Substitutions in a nanobody against a TNase-like domain-containing protein

The target is a TNase-like domain-containing protein: MWRLQSRDGQLIAQLIVRSVGMPWIEANVVAGPVWDEHADLLISEFEANERAIETDDWNEADRLYGKVRSVTVLLNPDGIVVPEYLLHTDGTTARWRWHDEPFD

The starting nanobody, numbered sequentially along its chain, is: EVQLVESGGGLVQAGGSLRLFCAASGFTVSSAEMAWLRQAPGKRREWVALISGSGSTQYADSVKDRFTISRDNAKNTVSLQMNSLKPEDTAIYFCARLLIPDRVLWGQGTQVTVSS

All structures and binding effects described here are computed predictions, and none is an experimental measurement.

1. Is the mutant carrying E33L, S54N, Y59S and L98F expected to gain affinity, lose it or stay level? It is predicted to lose a great deal, so the starting design remains the baseline. In that design, binder E33 in CDR1 forms a salt bridge with target R97 and a hydrogen bond to target H99, neither of which a leucine side chain can make. Binder L98 rests against target R97, while S54 and Y59 only graze the target. Losing the glutamate is a plausible cause, but the mutant cannot be placed reliably and no substitution is isolated.

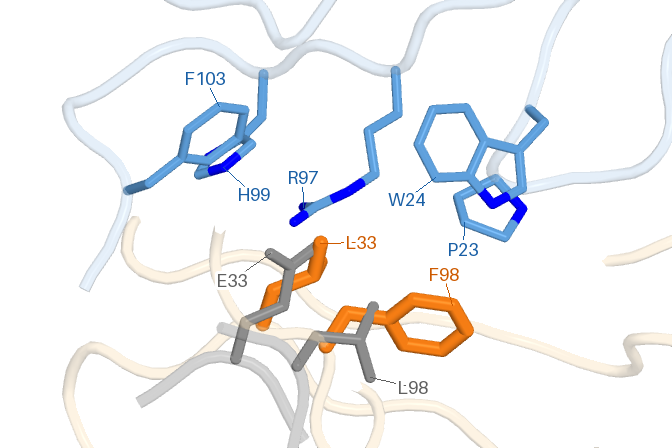
E33L and L98F are shown with target R97, H99 and F103, with old side chains in gray, new ones in orange and target residues in blue. In every panel, a dashed line is a polar contact in that particular model; some don't hold up in repeat predictions, and the text doesn't count them.

2. Which way do S52V, Q58R, L98P and P101L together shift predicted affinity? Upward, and this mutant becomes the baseline. In CDR2, V52 packs against target H99 and E101, where serine hardly reached H99. Binder R58 keeps the contact with target M22 and adds a hydrogen bond to the backbone of target W98. In CDR3, L101 covers target W58, A61, D62 and Y65 as proline did, while P98 gives up the contact with target R97. Elsewhere, binder S54 gains a hydrogen bond to target E101, and binder I100 leaves target L86 and F103. A closer CDR2 fit may contribute, though the credit belongs to the whole set.

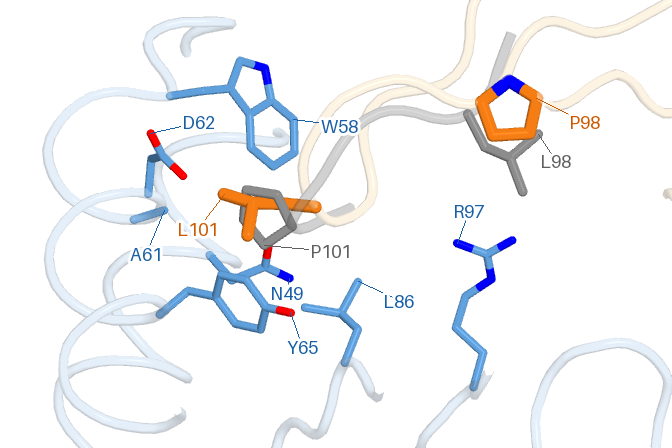
P101L and L98P are shown with target W58, A61, D62, Y65 and R97.

3. Do A32D, E33M, G53L and L101M make the nanobody a weaker binder in the model? Yes, it is predicted to be far weaker, with no dependable bound arrangement, and the set is dropped. Methionine at binder position 33 cannot form the salt bridge to target R97, and D32 puts an acid near target D104. Binder G53, whose backbone bonds to target E101, may have no room for leucine, and M101 alters the side chain lying on the target's W58 to Y65 patch. Any of these could contribute.

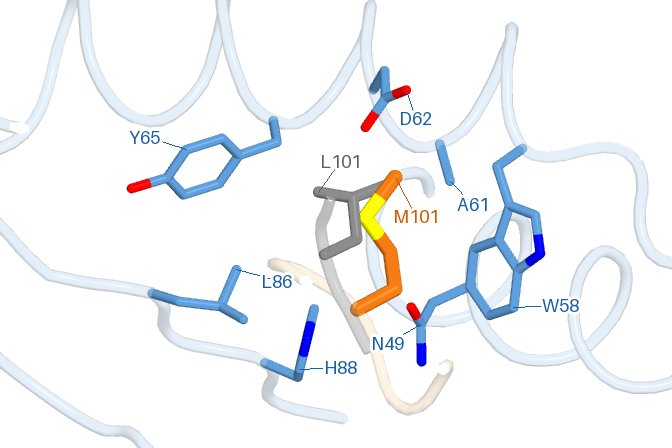
L101M is shown with target W58, A61, D62 and Y65.

4. Does I100K count as enhancing, reducing or neutral for predicted affinity? Enhancing, and it joins the baseline. Binder I100 in CDR3 lies against target W58 and D62. Lysine gives up the tryptophan contact but stays against D62 and forms a salt bridge with it, while binder E33 stops packing against target H99. A positive side chain probably suits this acidic neighbour better than a hydrocarbon does.

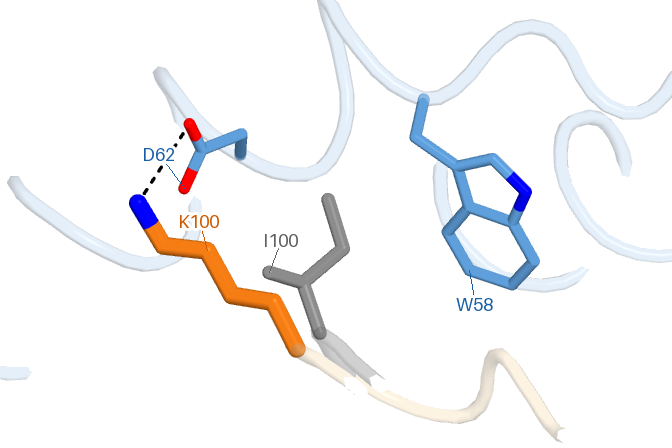
I100K is shown with target W58 and D62.

5. In which direction is S31G expected to move affinity? In neither: predicted affinity is about the same, and the baseline keeps serine. Binder residue 31 in CDR1 only brushes target D104 before and after, so its hydroxyl appears to contribute little.

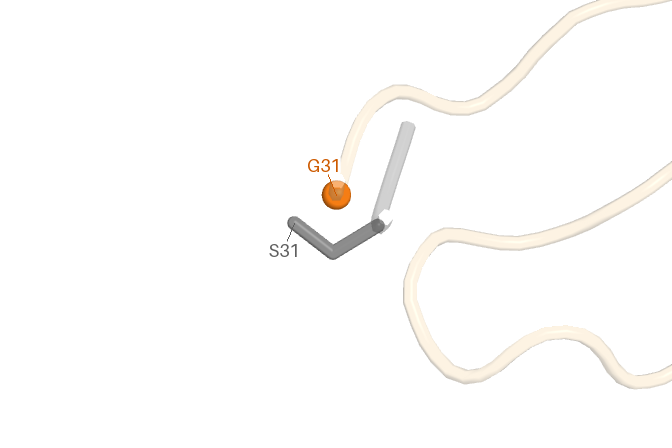
S31G is shown with no target residue close enough to draw.

6. Is L101T predicted to weaken binding? Yes, modelled binding is weaker, and leucine stays. Binder L101 spans target W58, A61, D62 and Y65, whereas threonine reaches only W58 and D62. The backbone of binder L99 gains a hydrogen bond to target R97, but binder K100 loses its packing against target D62. The shorter, more polar side chain seems to cover this largely nonpolar helical patch less well.

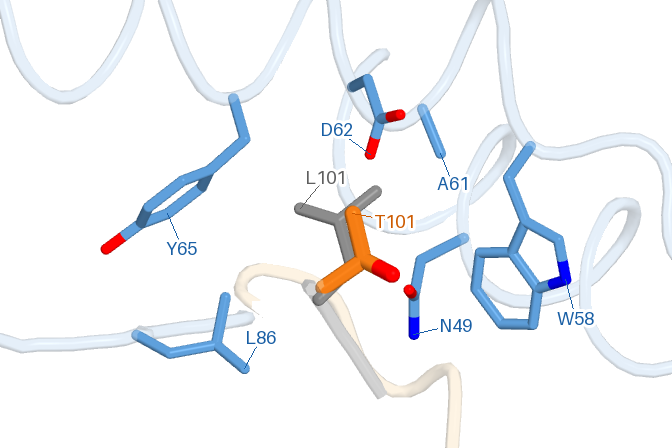
L101T is shown with target W58, A61, D62 and Y65.

7. Should we expect R97N to enhance affinity, reduce it or leave it alone? The prediction is a large reduction, and the baseline stands. Binder R97 in CDR3 makes a salt bridge with target D104. Asparagine is shorter and uncharged, and the mutant finds no convincing position on the target, which suggests that this charge pair helps anchor the nanobody.

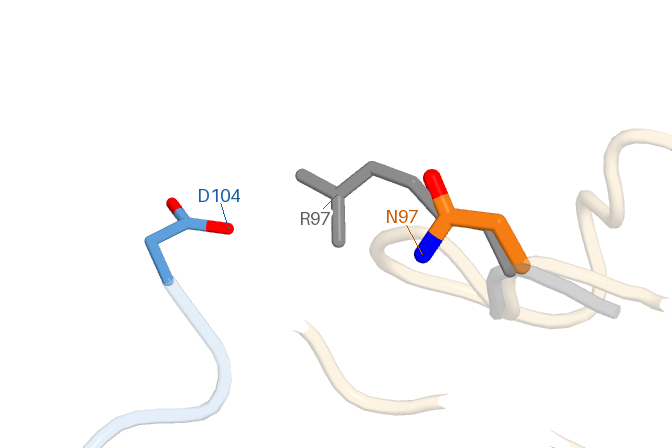
Binder R97N is shown with target D104.

8. Where does L50G send predicted affinity? Sharply downward, so it is not kept. Binder L50 in CDR2 rests on target M22, a natural pairing of nonpolar side chains. Glycine removes that surface and may also loosen the nanobody's strand. Both explanations are inferences, since the mutant has no trustworthy bound structure.

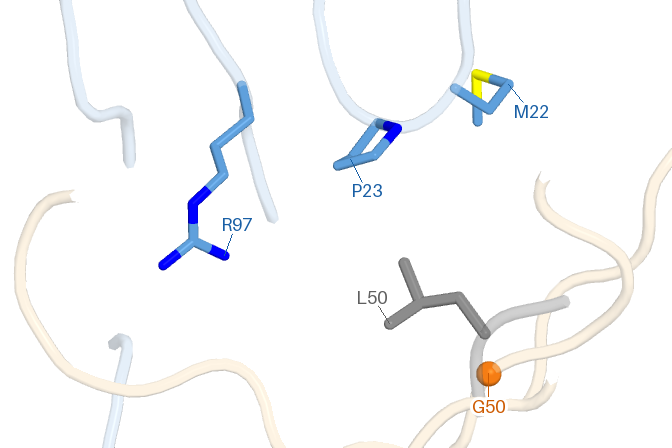
L50G is shown with target M22, P23 and R97.

9. Does Y59W give a weaker binder in the calculation? No, predicted binding is essentially unchanged, and tyrosine stays. Either ring at this CDR2 position only skims target M22, so the larger one apparently finds nothing more to cover.

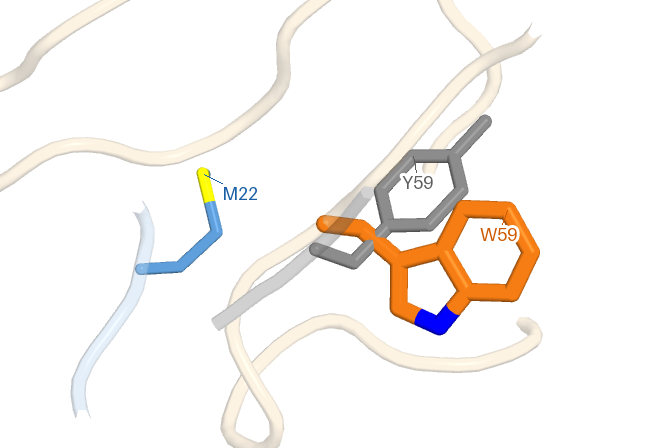
Y59W is shown with target M22.

10. How would you class Y59H, L101A, D102P and R103L together: helpful, harmful or neutral? They are very harmful to predicted affinity, leave the binding geometry unresolved and are discarded. In the baseline, binder D102 sits against target W24 and W58, hydrogen-bonds to target N49 and H88, and pairs with target R95. Binder R103 forms a salt bridge with target D56 and leans on target W58. Proline and leucine cannot supply those polar interactions, and alanine at 101 offers less packing surface. These CDR3 changes look more costly than the peripheral Y59H, although this mutant cannot separate them.

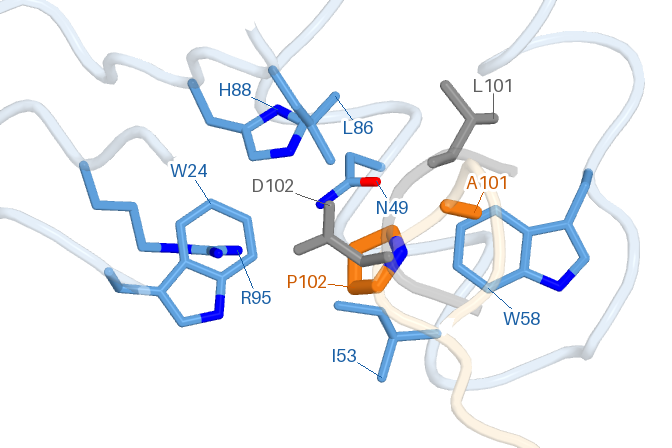
D102P and L101A are laid onto the baseline's pose, with target W24, N49, W58, H88 and R95.

11. Does K100R move computed affinity up or down? Neither appreciably, so lysine is retained. Arginine preserves the salt bridge to target D62, though it lacks lysine's packing against that residue. Together with I100K, this suggests that positive charge matters more here than the exact shape of the side chain.

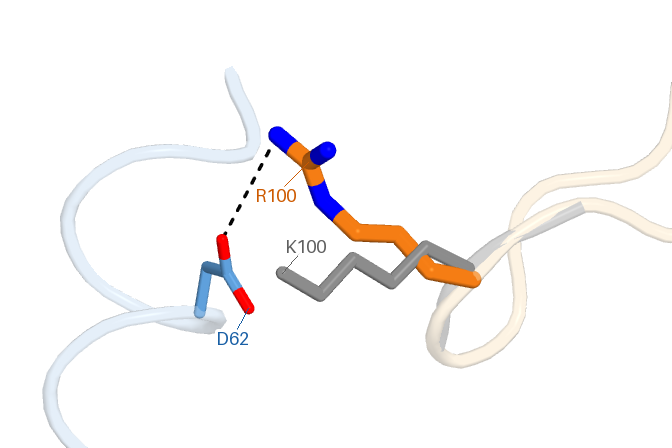
K100R is shown with target D62.

12. Is the L50R mutant expected to bind more weakly? Yes, it is predicted to bind much more weakly, and leucine stays. Arginine still lies against target M22, so the contacts alone do not explain the drop. Partly burying a charge may be costly. Since glycine also fares badly, binder position 50 seems to need both bulk and nonpolar character.

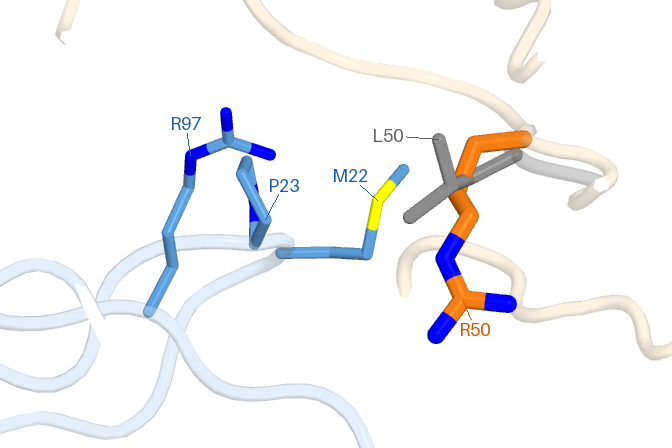
L50R is shown with target M22, P23 and R97.

13. Is D102K affinity-enhancing, affinity-reducing or neutral in the model? It strongly reduces predicted affinity and is set aside. Binder D102 fits among target W24, N49, W58 and H88, with its carboxylate paired to target R95. Lysine would bring a longer, positive side chain toward that arginine, and no reliable complex emerges. As this substitution comes alone, it is good evidence that the site favors a short acid over a long base.

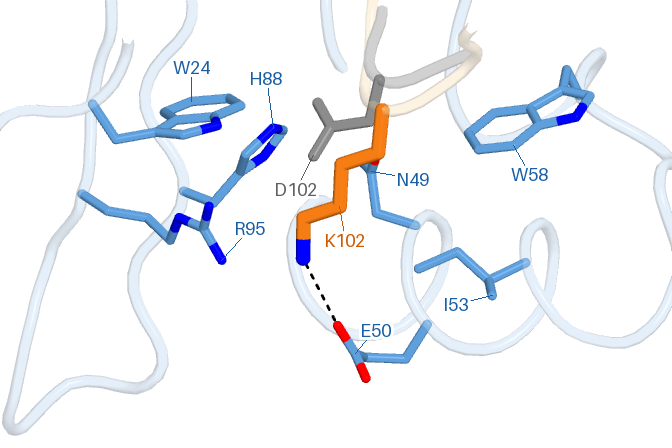
D102K is shown with target W24, N49, W58, H88 and R95.

14. Which way is affinity expected to go with E33K, V52H, L101K and D102M? Steeply down in the prediction, with no settled placement on the target, so the baseline is unchanged. The binder loses the acids that pair with target R97 and R95, and K33 would face a like charge. K101 brings charge onto the target's W58 to Y65 patch, while H52 replaces the valine against target H99. The lost salt bridges are likely contributors, but their share is unknown.

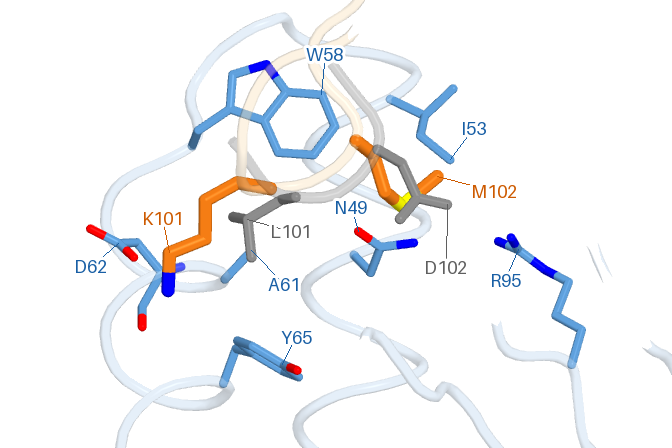
D102M and L101K are laid onto the baseline's pose, with target N49, W58, D62, Y65 and R95.

15. Does R58E weaken modelled binding? No, it stays about level, and arginine is kept. In the current baseline, binder R58 lies against target M22 and P23, and glutamate retains the M22 contact. Tolerance of a charge reversal suggests that charge matters little at this CDR2 position in this design.

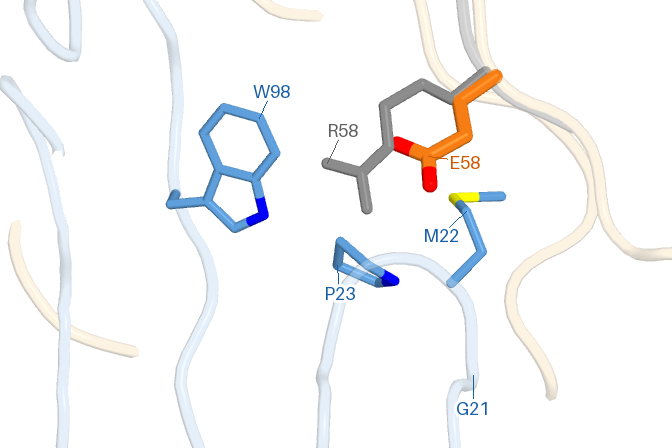
R58E is shown with target G21, M22, P23 and W98.

16. In which direction does S54A shift predicted affinity? Strongly upward, and this mutant becomes the baseline. Binder S54 hydrogen-bonds to target E101 through both side chain and backbone, whereas alanine scarcely meets it. Binder E33 and V52 now pack against target F103, and binder G53 forms a backbone-to-backbone hydrogen bond with it. Packing is lost between binder R58 and target M22, and between binder D102 and target H88. Releasing E101 may let the target's terminal loop settle more favorably against CDR2, so a hydrogen bond is not always worth keeping.

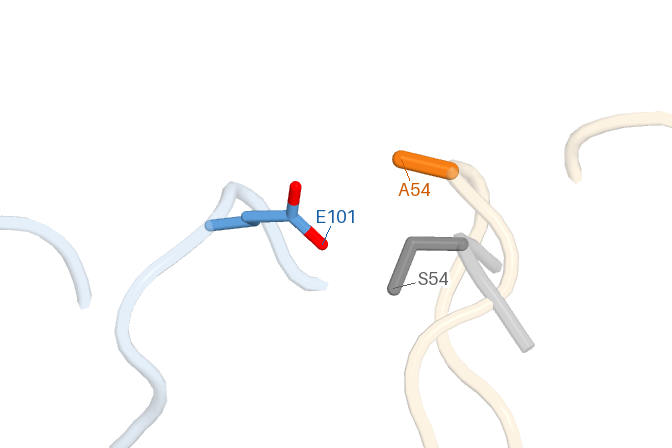
S54A is shown with target E101.

17. Are S31F, G53L, R97P and R103E predicted to make a weaker binder? Yes, a far weaker one in the model, with no credible docked structure, and none is carried forward. R97P removes the salt bridge to target D104, and R103E sets an acid opposite target D56. Leucine at binder position 53 could disturb the backbone bond to target F103, while F31 adds bulk near target D104. The earlier R97N result makes the loss of binder R97 a likely contributor, without clearing the others.

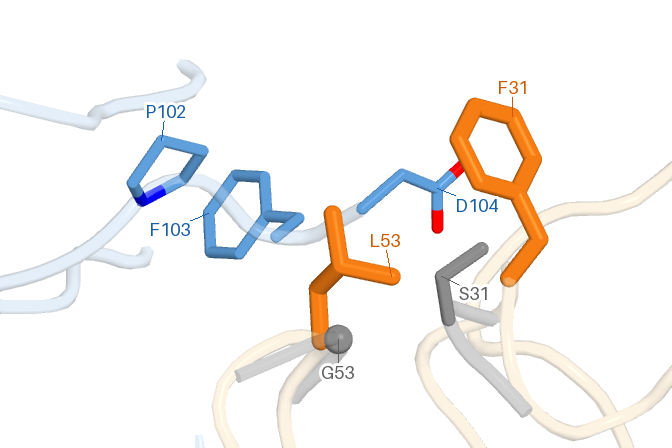
G53L and S31F are laid onto the baseline's pose, with target P102, F103 and D104.

18. Do V52S, A54S, R58E and L101N enhance, reduce or preserve predicted affinity? They reduce it greatly, and the baseline holds. Both restored serines hydrogen-bond to target E101, and binder residues 33, 52 and 53 lose their hold on target F103. Binder E58 rests on target M22, where arginine engaged target W98 and H99. Binder N101 keeps target W58 and bonds to D62, but leaves A61 and Y65. New hydrogen bonds elsewhere, including those from binder E33 and S56 to target H99, evidently do not compensate. The result agrees with the single substitutions at 54 and 101, though it isolates neither.

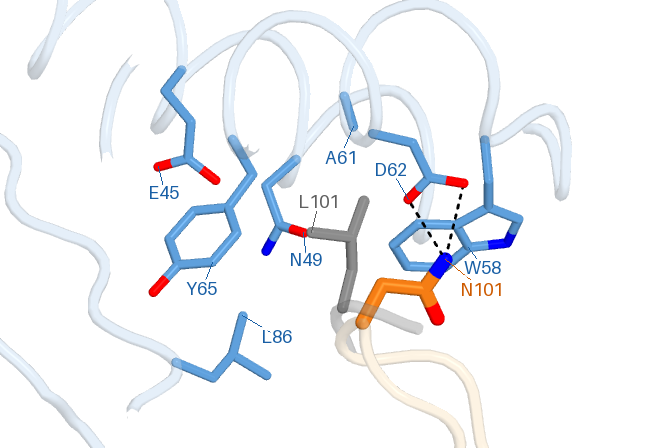
L101N is shown with target W58, A61, D62 and Y65.

The best design overall carries S52V, S54A, Q58R, L98P, I100K and P101L. It has a confidently modelled interface and is predicted to bind far better than the start.

Its sequence is: EVQLVESGGGLVQAGGSLRLFCAASGFTVSSAEMAWLRQAPGKRREWVALIVGAGSTRYADSVKDRFTISRDNAKNTVSLQMNSLKPEDTAIYFCARPLKLDRVLWGQGTQVTVSS

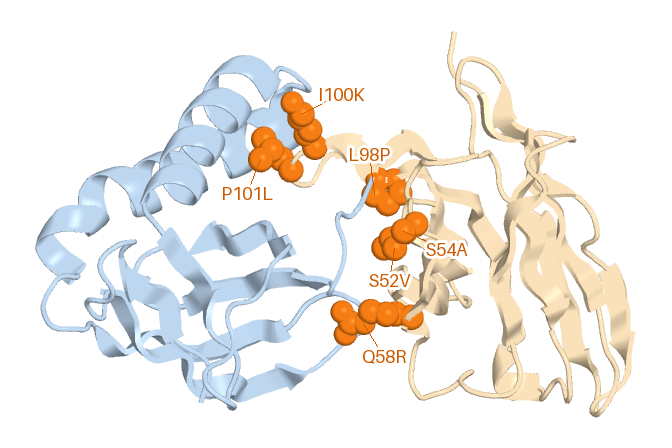
The whole final complex is shown with the target in pale blue, the binder in pale orange and the side chains that differ from the start as orange spheres.

What, then, does this target want from a binder? The predictions favor matched charges in CDR3: arginine at 97 for target D104, lysine or arginine at 100 for target D62, and aspartate at 102 for target R95, N49 and H88. Binder E33 and R103 pair with target R97 and D56 and look worth keeping, although they are only ever changed in combination.

The predictions also favor nonpolar packing, with binder L101 across the target's W58 to Y65 patch, and binder L50 and the untested framework W47 on target M22. In CDR2, they favor alanine at 54, alongside V52 and G53, which engage target F103. Binder positions 31, 58 and 59 tolerate the single substitutions tried. The changes to avoid are removing or reversing the paired charges, placing glycine or arginine at 50, using a short polar residue at 101, and restoring serine at 54 for the sake of its hydrogen bonds.